The target is a DUF4325 domain-containing protein from Methanosphaera sp. rholeuAM74: MTIELKIVNYLDEYLISDKMAIALFNQIKNISDEKIIFDFTDVKHITPDFATQYVFIRENMAKNIEEINLTEEQKAIFMIAKIEL

The starting binder is an antibody Fv: VH: QVQLVQSGAEVKKPGASVKVSCKASGYTFKEPADSWVRQAPGQGIEWMGWIVPEFNYANYAQKVQGRVTMTTDRSTSTAYMDLRSLRSDDTAVYYCAREWYDEDSEDESERRGMVWGQGTTVTVSS VL: DVVMTQSPLSLPVTLGQPASISCRSSQSLAREYAPILLNWFQQRPGQSPRRLIYKASNRASGVPDRFSGSGSGTDFTLKISRVEAEDVGFYYCMQSTNFPPTFGGGTKVEIK

Co-folded model of the target and the binder:
């Protein structure tokens, strides 16, 4: 089963801290679907600290997590996070 | 094996600009990021910024924000760092570094890599 | 920005003996659910830096096993179990746990 979740409904338009990434995954930890699609529509900024924490948690989950509607800047910030981890 | 070859040494006067190039040869990596750092004589290493060539995204250290522009030319595999309004305390060796992650590799030692250019000496003197 | 303080600034060593370099951060680099992004670089005389250690304790590809990294929180250590002549040069720690990346001031390793 797949569920699509809009990030700003769970967090904020500005994704600033590593703690916000932790809070996101804590909010969705009981979802039974095997695949989660995070929709980044209306997210205005993502910091490297948020992105690194987000990628680490995502990579250590059994669930399939995909991201949609990322801007080019947001894709680049997540790519840097993947390189560093 | 990847190599980063940087442009030659530069001598500049205060107020001028310098553009340092960094050409990658030997291999093109999926999902690379390029960093620029500098090392003043007798000093440690200072991070200046990142650029992600695929998305033309650059992020700069606050100390040089407004004076630096990082760009890439993907057709020539060359990164550029343009530093304007030079001051004597910009005298340093400037390094580019390329870092990558290959998520398709199963061997951890081959998944990540990092190489540095040979450095470019920029001297700013009146 | 996180300040990284290295000690000693200069480390004269005897060939075949161990060496130890300390790096301290101005704030904890520990994070819930994420590794500490603490790196060690070596810069031999006349050469560009190369990475020795990533994520505090992992050796980079091609780095001899005489190099090891350890530490957590604010205190990190690079050890060379038996110093060889080729180990002369400068060593830098760098953190990227908290943006922006910041380097330590460096430690010069030299044979006495």
């Amino acid at each position: 089963m797949t569920i699509e979740l809009k990030i700003v409904n769970y967090l904020d338009e500005y994704l600033i801290s590593d703690k916000m990434a932790i809070a996101l995954f804590n909010q969705i930890k009981n979802i039974s679907d095997e695949k989660i699609i995070f929709d980044f529509t209306d997210v205005k900024h993502i910091t490297p600290d948020f992105a690194t924490q987000y990628v680490f948690i995502r990579e250590n989950m059994a669930k399939n997590i995909e991201e949609i509607n990322l801007t080019e800047e947001q894709k680049a910030i997540f790519m840097i996070a993947k390189i560093e981890l | 094996q990847v190599q980063l070859v940087q442009s030659g040494a530069e001598v500049k006067k205060p107020g001028a600009s310098v553009k340092v190039s960094c050409k990658a040869s030997g291999y093109t990596f999926k999902e690379p990021a390029d960093s620029w750092v500098r090392q003043a004589p007798g000093q440690g290493i200072e991070w200046m910024g990142w650029i992600v060539p695929e998305f033309n995204y650059a992020n700069y250290a606050q100390k040089v924000q407004g004076r630096v522009t990082m760009t890439t030319d993907r057709s020539t595999s060359t990164a550029y760092m343009d530093l304007r309004s030079l001051r004597s305390d910009d005298t340093a060796v400037y390094y580019c570094a390329r870092e990558w992650y290959d998520e398709d590799s199963e061997d951890e030692s081959e998944r990540r890599g990092m190489v540095w250019g040979q450095g470019t000496t920029v001297t700013v003197s009146s | 920005d996180v300040v990284m303080t290295q000690s000693p600034l200069s480390l004269p060593v005897t060939l075949g003996q161990p060496a130890s370099i300390s790096c301290r951060s101005s704030q904890s680099l520990a994070r819930e659910y994420a590794p500490i992004l603490l790196n060690w670089f070596q810069q031999r005389p006349g050469q560009s830096p190369r990475r020795l250690i990533y994520k505090a304790s992992n050796r980079a590809s091609g780095v001899p096993d005489r190099f090891s990294g350890s530490g957590s929180g604010t205190d990190f250590t690079l050890k060379i179990s038996r110093v060889e002549a080729e180990d002369v040069g400068f060593y830098y720690c760098m953190q990227s746990t908290n943006f922006p990346p910041t380097f330590g001031g460096g430690t010069k390793v030299e044979i006495k």

Binder residues are marked HC (heavy chain) or LC (light chain) and numbered sequentially along each chain; unmarked residues are the target's. The site is mostly helical. HC loops cover Glu72 to Leu85, where nonpolar Ala76, Met79, Ile80 and Ile83 lie among charged residues. LC loops meet Asp18, Ile22, the stretch from Pro48 to Ile57, and the target's tail.

All structures and binding outcomes here are computer predictions, with nothing measured. Each variant is made from the template, the best design so far, and compared with it.

## Variant 1

HC p.Phe55Met + LC p.Pro35Tyr replaces a CDR-H2 ring lying against Glu72, Lys75, Ala76 and Met79, and a CDR-L1 proline touching Phe56 and Leu85. The mutant looks like a large step backward in the prediction. No reliable bound arrangement emerges, so contacts cannot explain the loss or assign it to either swap.

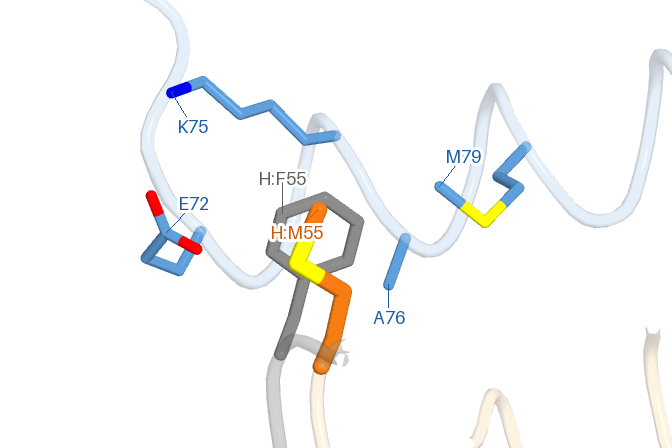
HC p.Phe55Met beside Glu72, Lys75, Ala76 and Met79, with the old side chain gray, the new one orange and target residues blue. Each close-up shows one of several predicted models, with close polar atoms joined by dashes; the discussion ignores those that don't recur across predictions.

## Variant 2

HC p.Arg112Lys changes a CDR-H3 residue that touches Leu85 and hydrogen-bonds to its backbone. Predicted recognition of the target is intact, and the template stays. Lysine still touches Leu85 but bonds to the Ile83 backbone, suggesting that one donor can stand in for another.

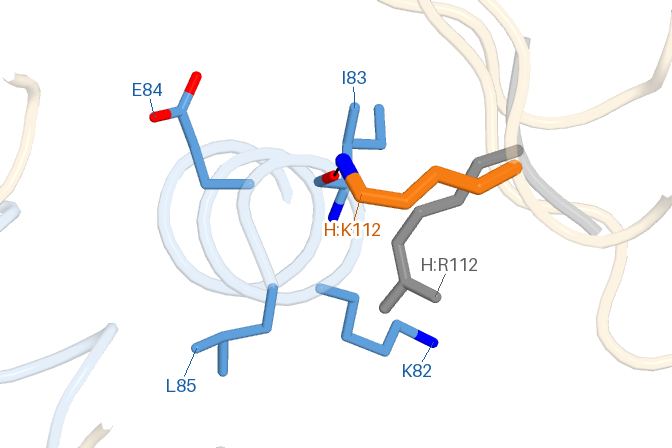
HC p.Arg112Lys beside Lys82 through Leu85.

## Variant 3

HC p.Glu54Lys + HC p.Arg112Lys pairs the same swap at Leu85 with a charge reversal in CDR-H2, where the glutamate only grazes Met79. The pair is predicted to leave binding about unchanged and is not kept. HC Lys112 again bonds to the Ile83 backbone, and HC Glu31 loses its salt bridge to Lys82. HC Lys54 finds no lasting partner, so that position is probably peripheral.

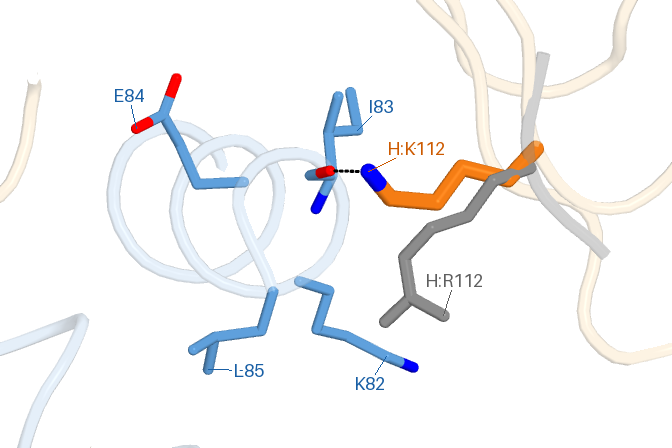
HC p.Arg112Lys with Lys82, Ile83, Glu84 and Leu85.

## Variant 4

HC p.Glu99Gln + LC p.Ala34Arg alters a CDR-H3 acid resting on Ile83 and a CDR-L1 alanine resting on Phe56. The swaps strengthen the modelled association, and both enter the template. HC Gln99 keeps Ile83, while LC Arg34 spans Thr52, Gln53 and Phe56. Glu59 gains a hydrogen bond from HC Tyr101 and a salt bridge from HC Arg112, though the HC Glu31 bridge is lost. Wider packing, removal of a charge beside nonpolar Ile83, or both may help.

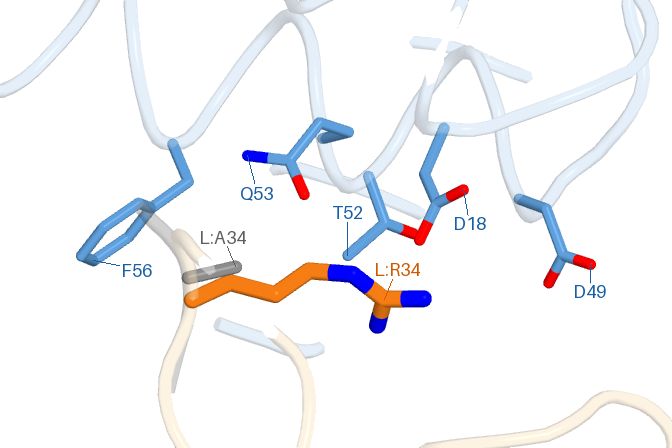
LC p.Ala34Arg with Asp18, Asp49, Thr52, Gln53 and Phe56.

## Variant 5

HC p.Tyr57Val shrinks a CDR-H2 side chain touching Glu73, Ala76 and Ile77. What follows is an enhancement of predicted binding, and the swap is carried forward. Valine meets Glu72, Glu73 and Ala76, HC Trp50 reaches Ala76, and HC Glu31 regains its bridge to Lys82. The compact side chain may let the loop settle better against the helix.

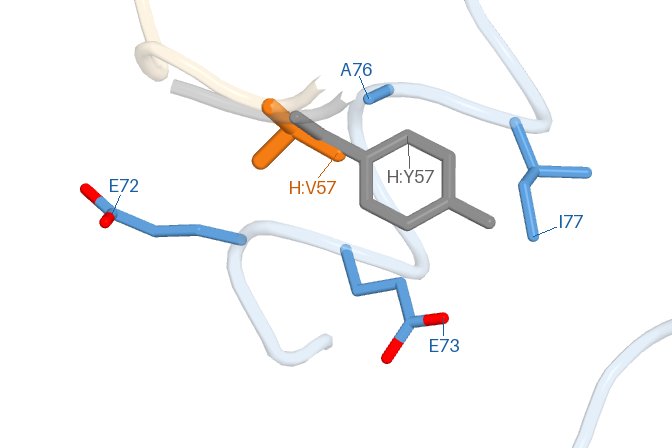
HC p.Tyr57Val beside Glu72, Glu73, Ala76 and Ile77.

## Variant 6

LC p.Arg31Lys changes a CDR-L1 arginine that now only brushes Asp18. Affinity is estimated to be close to that of the template, which stays. Lysine forms a salt bridge with Asp18, while HC Trp50 loses Ala76. These changes may offset each other.

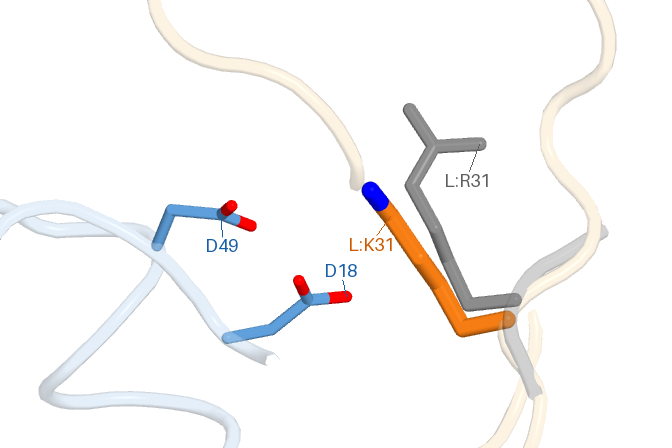
LC p.Arg31Lys near Asp18 and Asp49.

## Variant 7

In HC p.Val52Ala + HC p.Arg112Lys, the outgoing CDR-H2 valine nestles against Ala76, Met79 and Ile80, and the arginine engages Glu59 and the backbone of Lys82, Ile83 and Leu85. As modelled, this mutant looks like a step backward. Alanine hardly reaches the helix, and lysine lacks the Glu59 bridge. Lost nonpolar packing is a plausible cause, but lysine was tolerated only before that bridge formed and may also contribute.

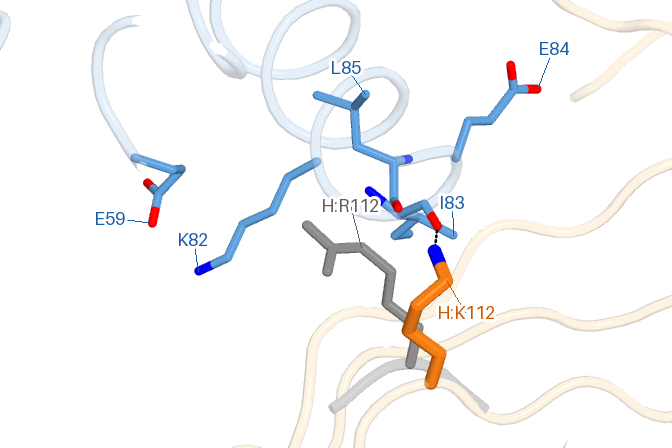
HC p.Arg112Lys with Glu59 and Lys82 through Leu85.

## Variant 8

HC p.Pro32Ser + LC p.Phe99Tyr changes a CDR-H1 proline skimming Met79 and Ile83, and a CDR-L3 ring on Pro48. Predicted recognition is better, and both swaps join the template. Serine remains marginal, whereas tyrosine keeps Pro48 and hydrogen-bonds to Glu84. LC Arg31 also gains salt bridges to Asp18 and Asp49. The added tyrosine hydroxyl is an appealing explanation, although its effect is not separated from the serine's.

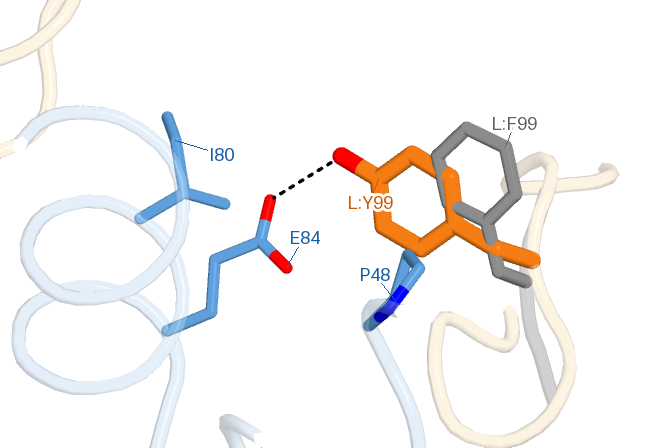
LC p.Phe99Tyr with Pro48, Ile80 and Glu84.

## Variant 9

HC p.Val57Lys + LC p.Leu37Phe replaces the valine on Glu72, Glu73 and Ala76, and a CDR-L1 leucine on Leu85. The pair is predicted to make a poorer binder. Lysine keeps the same neighbours without forming a salt bridge to either glutamate. Phenylalanine adds Thr52, but LC Arg31 and LC Arg34, both paired with Asp49 in the template, lose those bridges. That disturbance may outweigh the extra packing.

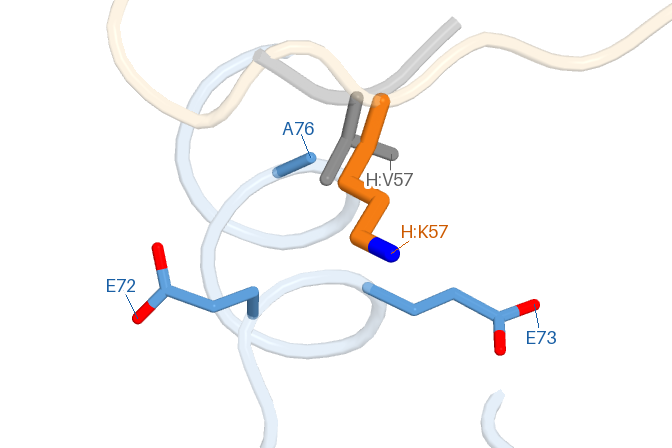
HC p.Val57Lys beside Glu72, Glu73 and Ala76.

## Variant 10

HC p.Arg112Tyr + LC p.Arg34Tyr removes the HC arginine paired with Glu59 and the LC arginine paired with Asp18 and Asp49. Relative to the template, this weakens the computed association. HC Tyr112 lies against Ile83 and Leu85, and LC Tyr34 against Thr52, Phe56 and Leu85. Neutral rings apparently cannot make up for the lost salt bridges, though neither swap is isolated.

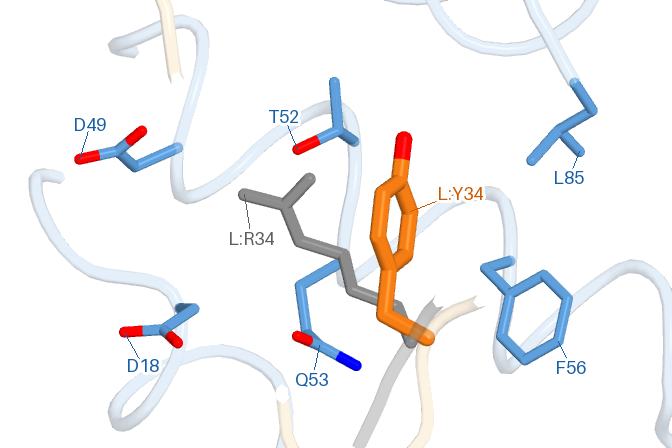
LC p.Arg34Tyr with Asp18, Asp49, Thr52, Phe56 and Leu85.

## Variant 11

HC p.Gln99Tyr + HC p.Trp100Tyr changes adjacent CDR-H3 residues, the first resting on Ile83 and the second just grazing it. The prediction is no net effect on binding, and the template stays. Each tyrosine reproduces its predecessor's contact, suggesting some latitude in side-chain shape here.

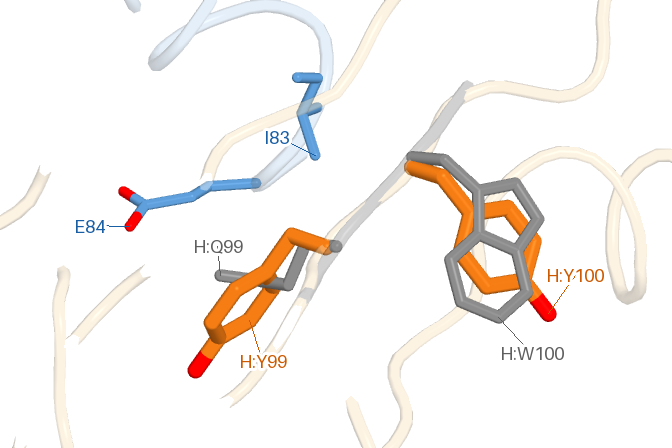
HC p.Gln99Tyr + HC p.Trp100Tyr near Ile83 and Glu84.

## Variant 12

LC p.Pro35Tyr + LC p.Thr97Ser replaces the proline on Phe56 and a CDR-L3 threonine in faint contact with Asp49. Estimated affinity is lower than the template's. Tyrosine adds Leu85 and serine stays marginal, but LC Arg34 loses its salt bridges and LC Tyr99 its bond to Glu84. Proline may hold CDR-L1 in a shape that supports these contacts.

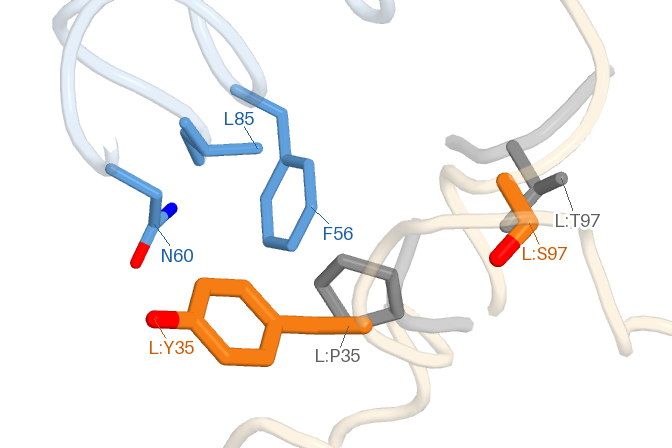
LC p.Pro35Tyr + LC p.Thr97Ser with Phe56, Asn60 and Leu85.

## Variant 13

HC p.Val57Lys + LC p.Pro35Lys puts lysines in place of the valine on Glu72, Glu73 and Ala76 and the proline on Phe56. Frankly, the prediction looks like a long step backward. HC Lys57 keeps those neighbours, but LC Lys35 scarcely reaches Phe56. HC Trp50 loses Ala76, HC Phe55 loses Met79, and LC Arg31 loses its Asp49 bridge. Long charged side chains probably suit one or both of these compact sites poorly.

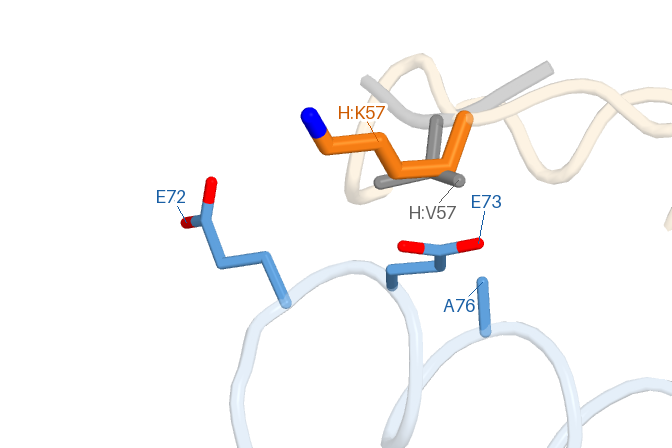
HC p.Val57Lys with Glu72, Glu73 and Ala76.

## Variant 14

HC p.Val52Trp enlarges the residue seated on Ala76, Met79 and Ile80. Modelled recognition is far poorer. Tryptophan trades Ile80 for Lys75, and HC Phe55 loses Lys75, Ala76 and Met79. The bulky indole seems to crowd its neighbour off the helix. Together with the alanine variant, this suggests a space sized for valine.

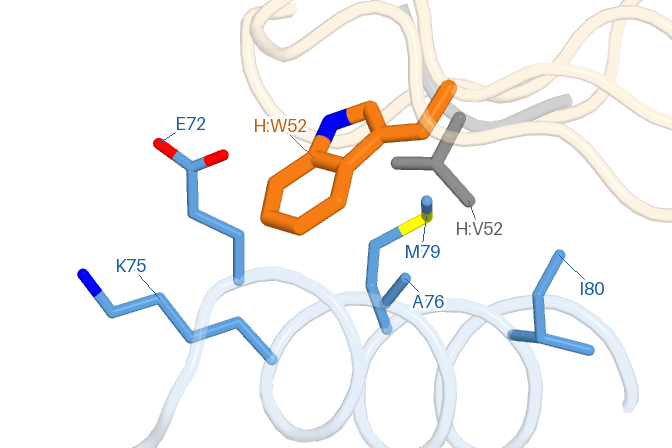
HC p.Val52Trp with Glu72, Lys75, Ala76, Met79 and Ile80.

## Variant 15

HC p.Glu31Gln + LC p.Pro35Phe changes the CDR-H1 acid that touches Met79 and pairs with Lys82, along with the proline on Phe56. The expected result is a poorer binder. Glutamine keeps Met79 but offers Lys82 only a hydrogen bond. Phenylalanine adds Thr52, while LC Arg34 loses its Asp18 bridge and LC Tyr99 its Glu84 bond. The resemblance to variant 12 points toward the proline swap without proving it responsible.

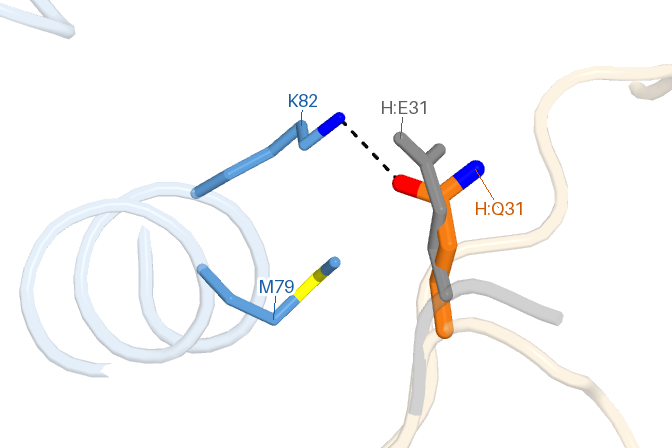
HC p.Glu31Gln beside Met79 and Lys82.

## Variant 16

HC p.Ser32Tyr + HC p.Arg112His changes the serine skimming Met79 and Ile83, and the arginine holding Glu59 and the tail's backbone. The swaps do little to alter the predicted association and are not kept. Tyrosine stays marginal. Histidine bonds to the Lys82 backbone and touches Ile83 and Leu85, so the Glu59 bridge appears dispensable here, perhaps because a backbone bond survives.

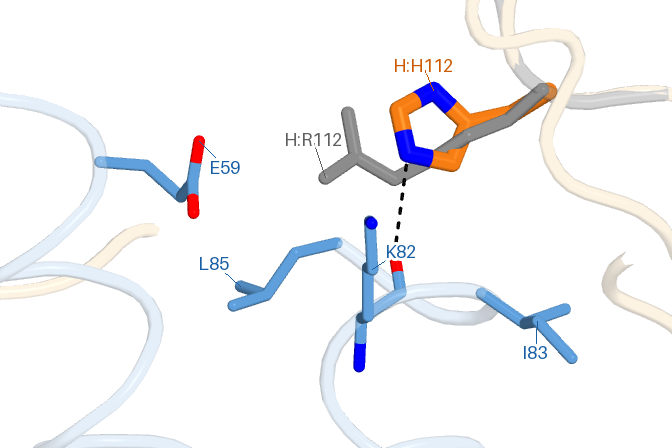
HC p.Arg112His with Glu59, Lys82, Ile83 and Leu85.

## Variant 17

LC p.Tyr33Gly + LC p.Lys55Glu replaces a CDR-L1 tyrosine, which covers Ile22 and Ile57 and bonds through its backbone to Gln53, and a CDR-L2 lysine on Leu85. What follows for computed binding is impairment. Both new residues make only glancing contact, and the salt bridges from LC Arg34 to Asp18 and Asp49 and from LC Arg31 to Asp49 disappear. Glycine may loosen the loop, or glutamate may be unwelcome near the acidic tail.

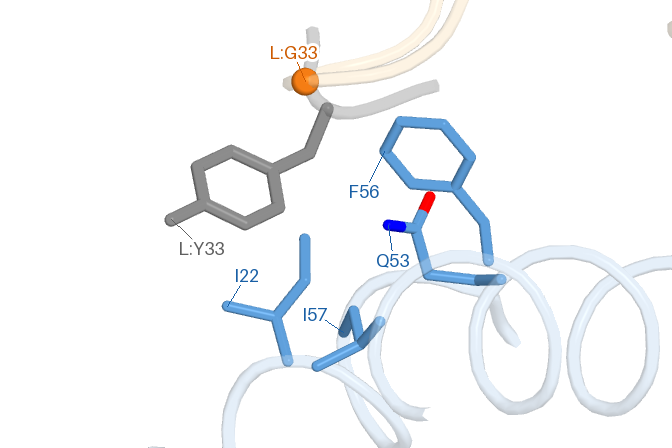
LC p.Tyr33Gly with Ile22, Gln53, Phe56 and Ile57.

## Variant 18

HC p.Ser32Phe + LC p.Tyr33Asn changes the serine near Met79 and Ile83 and the tyrosine on Ile22, Ile57 and Gln53. Affinity is estimated to be close to that of the template, which stays. Phenylalanine remains peripheral. Asparagine gives up the isoleucines but keeps the backbone bond to Gln53, suggesting that loop shape matters more here than the ring.

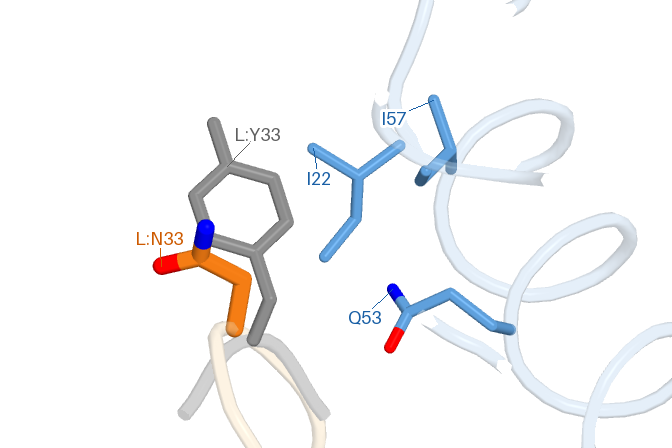
LC p.Tyr33Asn with Ile22, Gln53 and Ile57.

## The resulting design

The best design carries HC p.Pro32Ser + HC p.Tyr57Val + HC p.Glu99Gln + LC p.Ala34Arg + LC p.Phe99Tyr, from variants 4, 5 and 8. It is predicted to bind far better than the starting design, with a confidently modelled interface.

Its sequence is: VH: QVQLVQSGAEVKKPGASVKVSCKASGYTFKESADSWVRQAPGQGIEWMGWIVPEFNVANYAQKVQGRVTMTTDRSTSTAYMDLRSLRSDDTAVYYCARQWYDEDSEDESERRGMVWGQGTTVTVSS VL: DVVMTQSPLSLPVTLGQPASISCRSSQSLAREYRPILLNWFQQRPGQSPRRLIYKASNRASGVPDRFSGSGSGTDFTLKISRVEAEDVGFYYCMQSTNYPPTFGGGTKVEIK

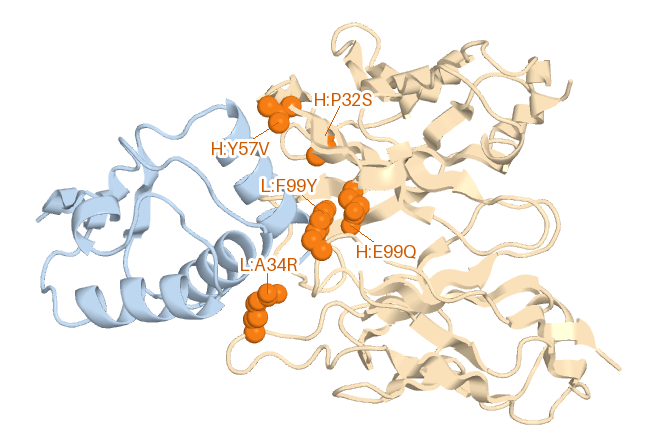
The whole final complex, with the target pale blue, the binder pale orange and side chains that differ from the start as orange spheres.

Against Ala76, Met79 and Ile80, the predictions favor a closely fitted nonpolar CDR-H2, with aromatic HC Trp50 and HC Phe55 beside compact HC Val52 and HC Val57. The last of these is the only gain traced to a single swap. Toward the tail, they favor a residue at HC 112 that bonds to the target's backbone, whether arginine or, in some settings, lysine or histidine. HC Glu31 pairs with Lys82, and a neutral side chain at HC 99 suits Ile83.

On the LC side, they favor positive charge at LC 31 and LC 34 facing Asp18 and Asp49, LC Pro35 against Phe56, and LC Tyr99 bonding to Glu84. LC 33 appears to accept asparagine, and HC 32, HC 54 and HC 100 seem tolerant.

The clearest thing to avoid is bulk at HC 52. On the evidence of paired swaps only, the predictions also disfavor replacing LC Pro35 or LC Arg34, alanine at HC 52, lysine at HC 57, and glycine at LC 33 combined with an acid at LC 55.